A phenylalanine on a loop of the target, met by several hydrophobic binder side chains at once, was the most distinctive residue of the site. The target was a mycothiol-dependent maleylpyruvate isomerase metal-binding domain-containing protein from Actinomycetota, and the binder was a 114-residue nanobody. All structures and binding effects described here were computed, not measured.

Target sequence: MTGDGDLQWAVANEFSALADLLDGISDAEWDTPSLCEGWRIREVVAHVTMAARYPEDQFMARLRECAFDFTRLSNEIARSDAELATAELVANLRSDIMRRWTPPGGGYHGALNHVVIHGLDATVPLGVSGRVPEETMRVVLNDLTAGGGHSNFGIDIEGRGLRATDLEWSYGSGAELRGTGEDLALMICGRTLPAGRVEGEPL

Starting nanobody: QVQLQESGGGLVQAGGSLRLSCAASGSISSYYVLGWYRQAPGKQREFVAISLSGDTEYAGSVKGRFTISRDNAKNTVYLQMNSLEPEDTAVYYCNVINMIGDYWGQGTQVTVSA

Predicted complex (target, then binder):
Amino acid sequence: MTGDGDLQWAVANEFSALADLLDGISDAEWDTPSLCEGWRIREVVAHVTMAARYPEDQFMARLRECAFDFTRLSNEIARSDAELATAELVANLRSDIMRRWTPPGGGYHGALNHVVIHGLDATVPLGVSGRVPEETMRVVLNDLTAGGGHSNFGIDIEGRGLRATDLEWSYGSGAELRGTGEDLALMICGRTLPAGRVEGEPL
Amino acid sequence: QVQLQESGGGLVQAGGSLRLSCAASGSISSYYVLGWYRQAPGKQREFVAISLSGDTEYAGSVKGRFTISRDNAKNTVYLQMNSLEPEDTAVYYCNVINMIGDYWGQGTQVTVSA
Repeated sequence: MTGDGDLQWAVANEFSALADLLDGISDAEWDTPSLCEGWRIREVVAHVTMAARYPEDQFMARLRECAFDFTRLSNEIARSDAELATAELVANLRSDIMRRWTPPGGGYHGALNHVVIHGLDATVPLGVSGRVPEETMRVVLNDLTAGGGHSNFGIDIEGRGLRATDLEWSYGSGAELRGTGEDLALMICGRTLPAGRVEGEPL
Repeated sequence: QVQLQESGGGLVQAGGSLRLSCAASGSISSYYVLGWYRQAPGKQREFVAISLSGDTEYAGSVKGRFTISRDNAKNTVYLQMNSLEPEDTAVYYCNVINMIGDYWGQGTQVTVSA
């Protein structure tokens, strides 16, 4: 998976798969706490689909109103738009906008990492695992580890080995952490997982 | 993933000038909000300058002395700092915002001696 066409297809596939899964859950399940602290599944979906509702110029105007505090604005939008009907949130996941969307400066790698990680934030609390295709998971893991020992999420993996147990992928050397590709990606992104999901000396 | 690297900091006498640069690993097209912030010892990080699509905004304490600019072809943002005062002493941080996150450089030290 190396070209923009292949990556764009993977992004579209992840949004579609997430929409199909969430279209089948109950309203009560939409209220399940996600792996993002303070957010239910409905907030995560509202957040990951934000580009479907806010053209970039409207988002930038809102950001200016928040004194360029991205975390504050992101939380405000997630909380307010989580009150949209679940059918509308699912429709946003299926939109043509999200299928072709890239974050400024991030390209399809940025879009893919974004939908995969936030998808897991929603689906892991529902007990779903092994959902992300192996090749997609490999791309995401490679992207998350491309910066070496110091991650963008404040998680330091320098001097540690990582090994996926459910696909052919490994990183680094030293004391090894082992888990599914999904769990390793969530760990690298600073999510708290149930005990025992990742084996080895904790980071 | 956006990686940011600041440079151009250093020691300068009051009244002097410095130009800070921030190189981005990805595109900083007109959709990025690019900013400079600073943090003096024992203080909270504070806003200095923002650049977005031809608009600029400055903190009152630096207006008229500092100029933010960008070169989209080089994926670089600049902060020209003139008429520096000891109160400008701080670590200066580059910041970029897109719709999935905000990103910060590691900072560059600016020290203005009396």

Numbering is sequential along each chain, not by an antibody scheme. That phenylalanine, target F68, initially touched binder V33, I50, L52 and I97, while CDR3 also reached target W101 and H114. Each variant was built on and compared with the best design so far, called the reference.

## D102→Q

Binder D102, in CDR3, lay against target F70. The predicted outcome of D102→Q was a gain in binding, and the variant became the reference. Glutamine kept that contact and hydrogen-bonded to the backbone of target F68 and F70, plausibly because its amide can donate hydrogen bonds, unlike aspartate. Binder Y37 also gained a bond to the F68 backbone, while binder D55 lost its salt bridge with target R64.

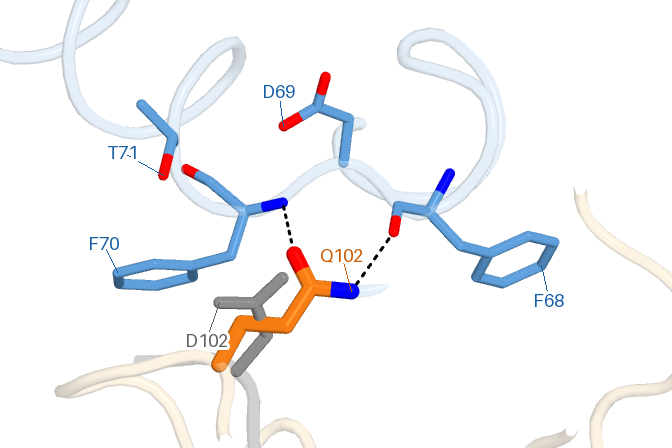
D102→Q, with the old side chain in gray, the new in orange, and target F68, D69, F70 and T71 in blue. Throughout, dashed lines are the polar contacts of just the one model drawn; the text counts only contacts that most of the models share.

## S30→E + G101→E

Binder S30 shared a backbone hydrogen bond with target G105, and binder G101 grazed target F70. Together, S30→E + G101→E tended to improve modelled binding, and both were carried forward. Neither glutamate made much contact, and binder Q102 lost its new hydrogen bonds. Added framework packing, binder Y37 on target F68 and binder F47 on target A67, may have compensated, but neither mutation could be credited alone.

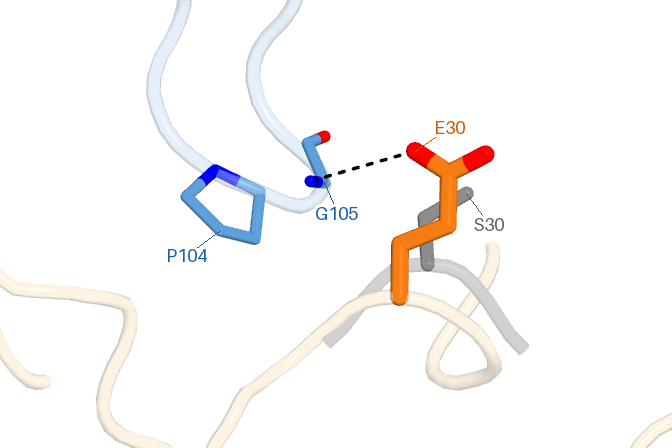
S30→E beside target P104 and G105.

## E30→R + I50→F

Binder E30 skimmed target P104 and G105, and binder I50 rested on target F68. With E30→R + I50→F, the binder was predicted to hold the target far less firmly. Both positions kept their partners, but the recently gained framework packing disappeared. The bulkier ring may have crowded its neighbours, although the charge reversal could also have contributed.

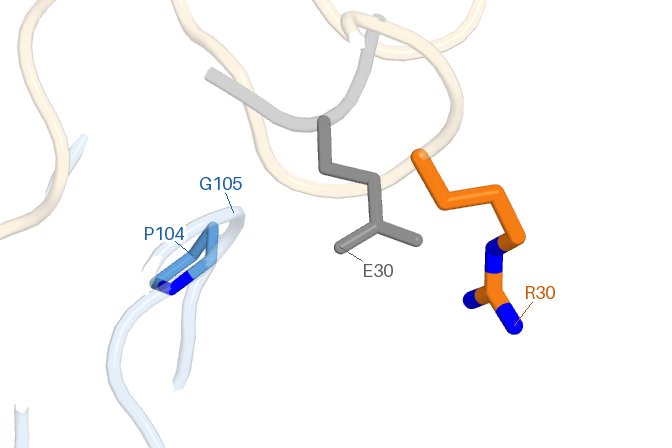
E30→R beside target P104 and G105.

## Y32→F

Binder Y32, in CDR1, contacted target E56, F59, M60 and P104. The computed outcome of Y32→F was no real change in binding, so the reference stood. Phenylalanine met the same residues, suggesting that the hydroxyl contributed little.

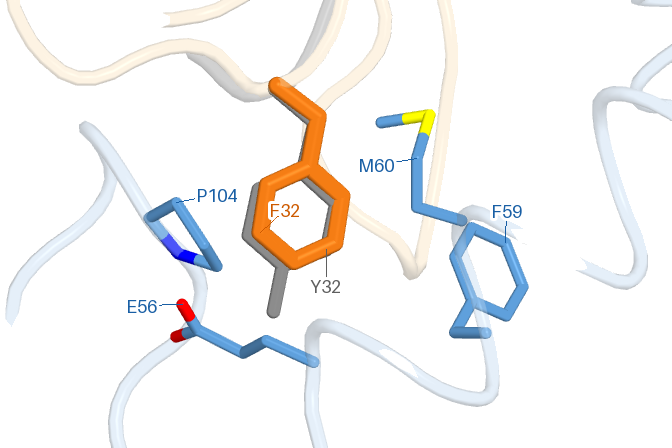
Y32→F among target E56, F59, M60 and P104.

## Y32→L

Y32→L replaced the same tyrosine, on that largely nonpolar patch, with an aliphatic residue. It tended to improve predicted binding and entered the reference. Leucine kept the same partners, so contacts alone did not explain the gain; a smaller, branched side chain may have fitted better than either ring.

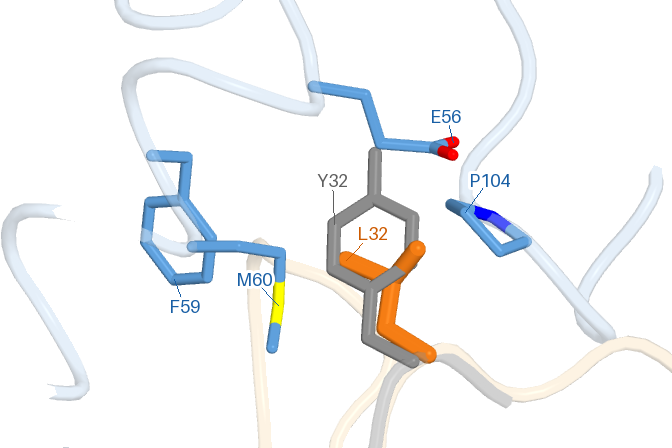
Y32→L among target E56, F59, M60 and P104.

## Y31→D

Binder Y31 leaned on target G105. With Y31→D, the modelled binder held the target less firmly. Aspartate touched target P104 but sat near the like charge of target E56, and binder L32 lost contact with target F59 and M60. Repulsion probably shifted CDR1.

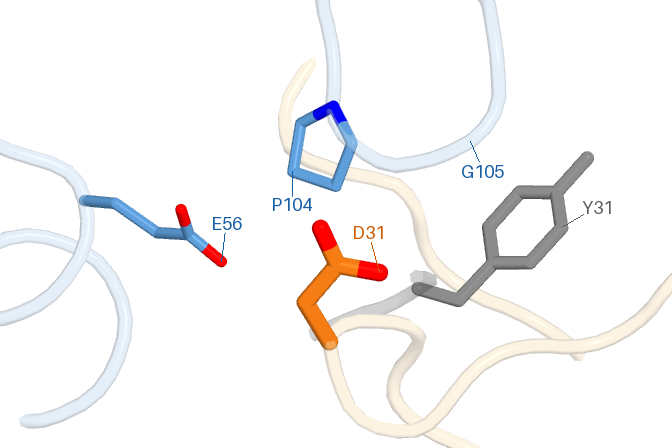
Y31→D near target E56, P104 and G105.

## I100→V

Binder I100, in CDR3, nestled against target W101, P103 and H114. The predicted outcome of I100→V was essentially unchanged binding, and isoleucine stayed. The shorter valine gave up only P103, apparently a dispensable contact for this position.

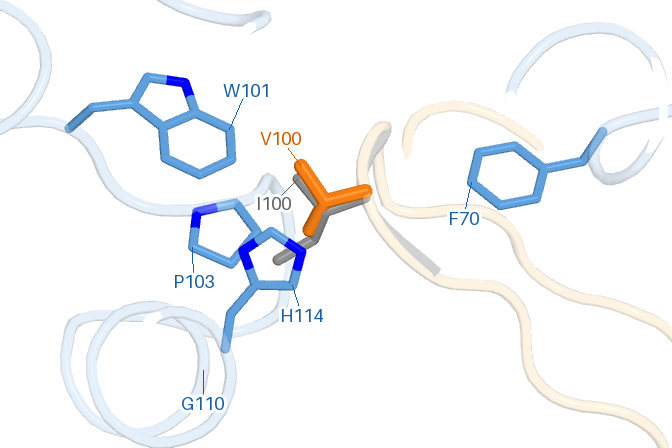
I100→V with target F70, W101, P103, G110 and H114.

## I50→K

Binder I50, in CDR2, offered target F68 a branched hydrocarbon surface. I50→K worsened computed binding sharply. Lysine still reached F68, but binder Y37 lost both its hydrogen bond and its packing there, and binder F47 left target A67. A charge was probably poorly tolerated in this hydrophobic cluster.

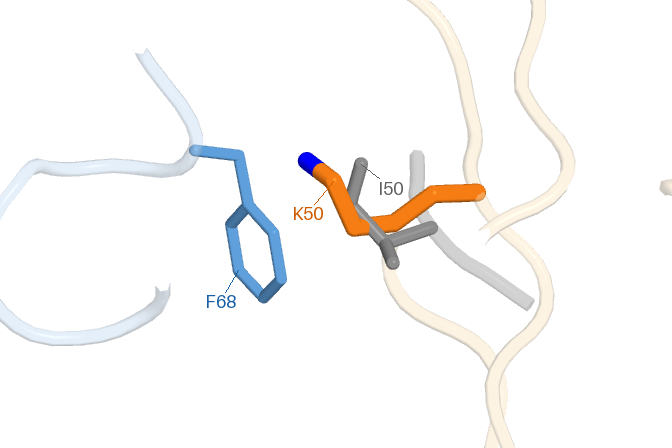
I50→K beside target F68.

## Y31→F

Binder Y31 had target G105 as its only steady partner. With Y31→F, the binder was expected to hold the target about as firmly, and the reference was retained. The contact survived, suggesting that the ring sufficed without its hydroxyl.

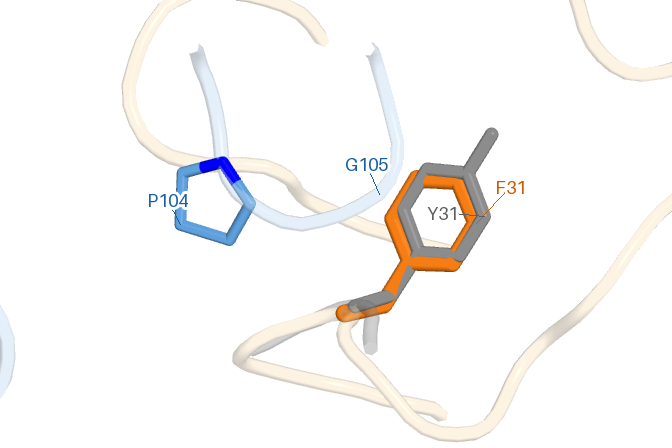
Y31→F beside target P104 and G105.

## I50→L

I50→L exchanged the binder isoleucine on target F68 for its isomer. The modelled outcome was no real change in binding, and it was not adopted. Leucine maintained the contact, and binder L52 gained packing on F68 as binder Y37 lost it. The position seemed to suit medium-sized aliphatic residues.

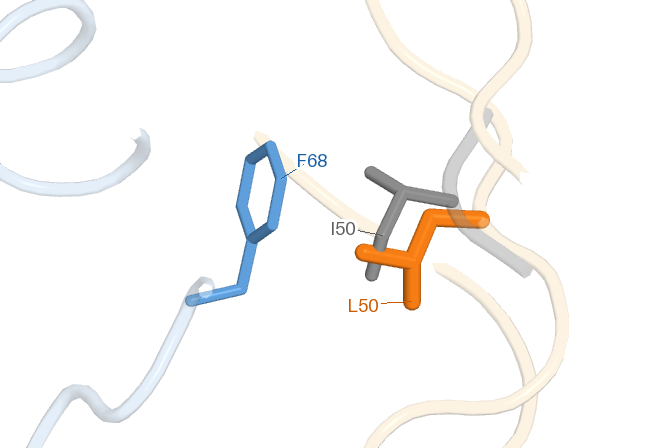
I50→L beside target F68.

## L34→V + N98→M + I100→V

Binder L34 had no steady target contact, binder N98 touched target P103 and P104, and binder I100 touched target W101, P103 and H114. The three mutations together tended to improve predicted binding, giving a new reference. Binder V34 stayed out of contact, while M98 lay on target P103 and G105. Binder V100 packed against target M50, W101 and H114 and formed a backbone hydrogen bond to target H47. Since I100→V alone had been neutral, the gain probably required at least one companion mutation, perhaps to reseat CDR3.

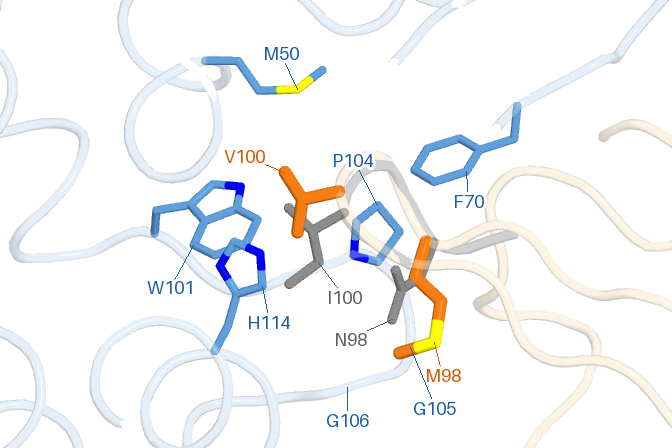
N98→M + I100→V with target residues including M50, W101, G105 and H114.

## L32→W + V100→A

Binder L32 contacted target F59, M60 and P104, and binder V100 sat among target H47, M50, W101 and H114. With L32→W + V100→A, the binder's predicted hold was much weaker. Tryptophan hydrogen-bonded to target E56 but abandoned F59 and M60, while alanine retained only H114. Lost hydrophobic packing at either position could have been responsible.

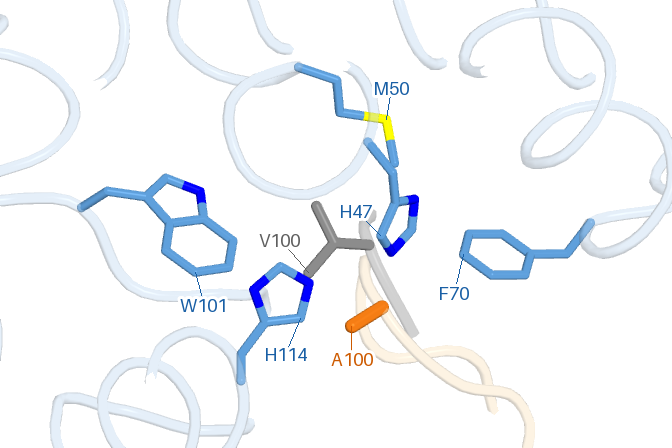
V100→A with target H47, M50, F70, W101 and H114.

## E57→K

Binder E57, in CDR2, formed a salt bridge with target R64 and touched target F68. The computed outcome of E57→K was a loss of binding. Lysine kept only F68, and binder F47 separated from target A67 and F68. Replacing an attractive charge pair with a repulsive one was the likely cause.

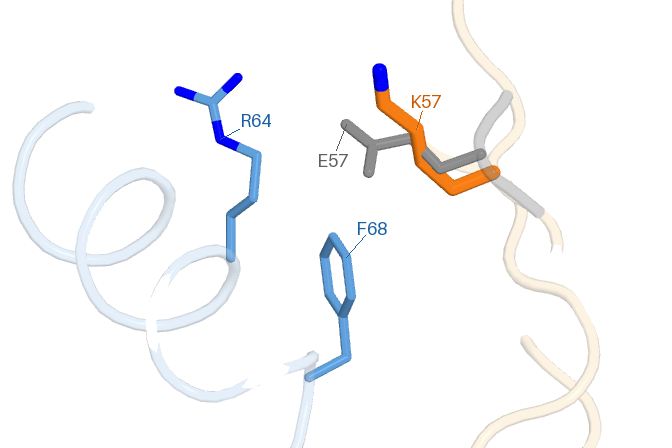
E57→K beside target R64 and F68.

## Q102→S

Binder Q102 by now packed against target F70, hydrogen-bonded to target T71 and made a backbone hydrogen bond to target N152. Q102→S tended to leave predicted binding alone and was not kept. Serine lost only the T71 bond, a loss perhaps offset by a new backbone hydrogen bond from binder W104 to target S151.

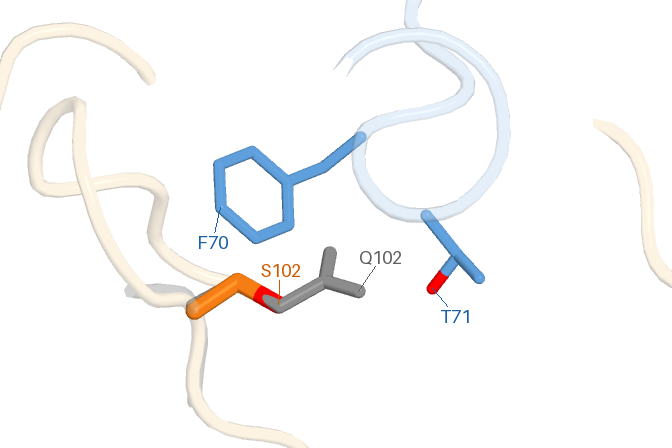
Q102→S beside target F70 and T71.

## D55→L

Binder D55, in CDR2, only brushed target R64. With D55→L, the binder was predicted to hold the target far less firmly. The complex could not be modelled reliably, so no new contacts could explain the result. Aspartate may have supported the loop's shape or a favourable charge near R64.

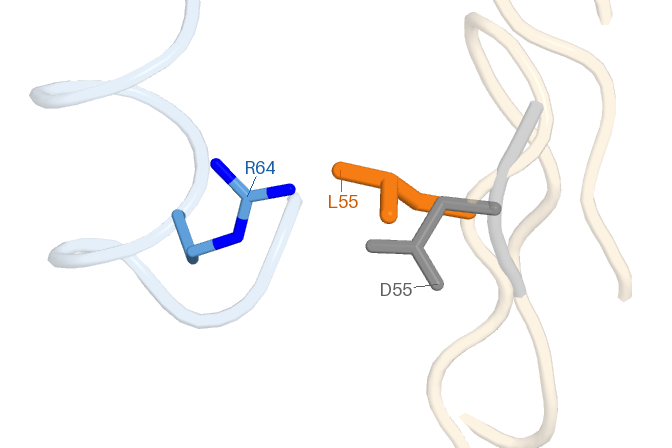
D55→L near target R64, with the variant laid onto the reference pose.

## E101→D

Binder E101 rested against target H114. The expected outcome of E101→D was no real change in binding, and glutamate remained. The shorter aspartate scarcely reached target F70 and H114, implying that close packing here mattered little.

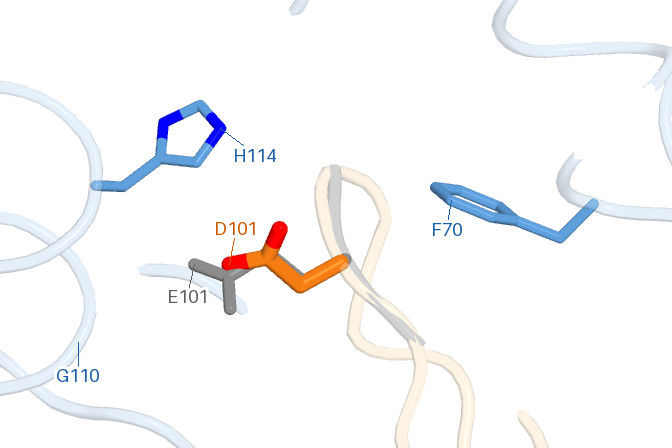
E101→D with target F70, G110 and H114.

## V33→E + V100→I

Binder V33 touched target M60, and binder V100 engaged target H47, M50, W101 and H114. V33→E + V100→I tended to worsen modelled binding. Glutamate found no steady partner, and binder L52 also lost M60. Isoleucine regained target P103 but lost H47 and M50. A charge beside methionine, extra bulk in CDR3, or both may have caused the decline.

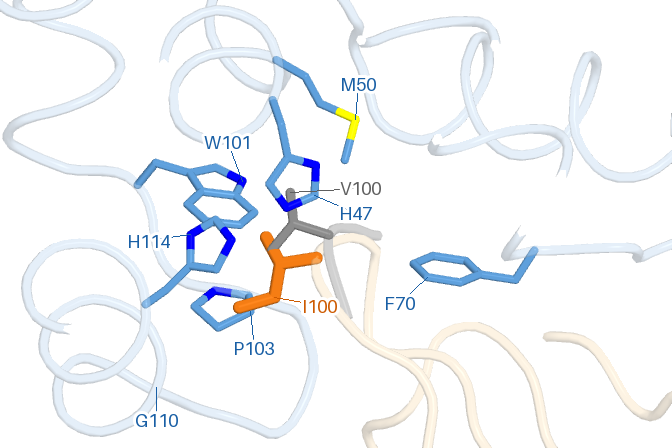
V100→I with target residues including H47, M50, W101, P103 and H114.

## The final design and the target's preferences

The best design carried S30→E + Y32→L + L34→V + N98→M + I100→V + G101→E + D102→Q. It was predicted to bind far better than the starting nanobody, through a confidently modelled interface.

Final sequence: QVQLQESGGGLVQAGGSLRLSCAASGSISEYLVVGWYRQAPGKQREFVAISLSGDTEYAGSVKGRFTISRDNAKNTVYLQMNSLEPEDTAVYYCNVIMMVEQYWGQGTQVTVSA

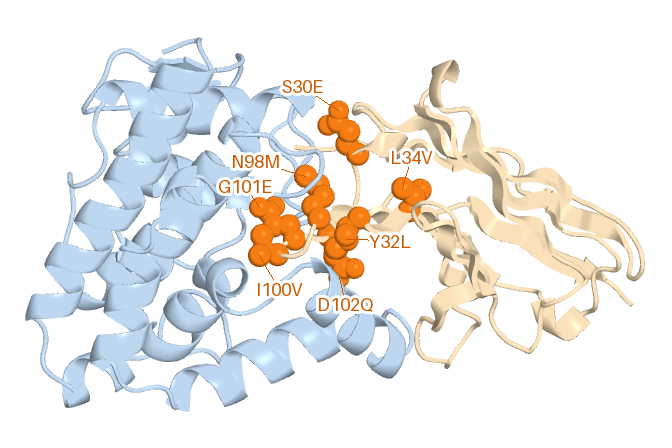
The final complex, with the target in pale blue, the binder in pale orange and the mutated side chains as orange spheres.

The predictions favoured a largely hydrophobic interface. Target F68 was enclosed by binder Y37, F47 and an isoleucine or leucine at position 50. Target F59 and M60 suited leucine at binder position 32 better than an aromatic ring, with binder V33 and L52 also covering M60. In CDR3, nonpolar residues at positions 97 to 100 carried the packing, with V100 against target M50, W101 and H114.

Polar support came from acidic residues at binder positions 55 and 57, near target R64, and from neutral glutamine or serine at 102. Binder position 31 accepted tyrosine or phenylalanine, and 101 either acid. The predictions disfavoured aspartate at 31, lysine at 50 or 57, and leucine at 55. Larger rings at 32 or 50, a charge at 33 and alanine at 100 also appeared best avoided, although each was tested only alongside another mutation.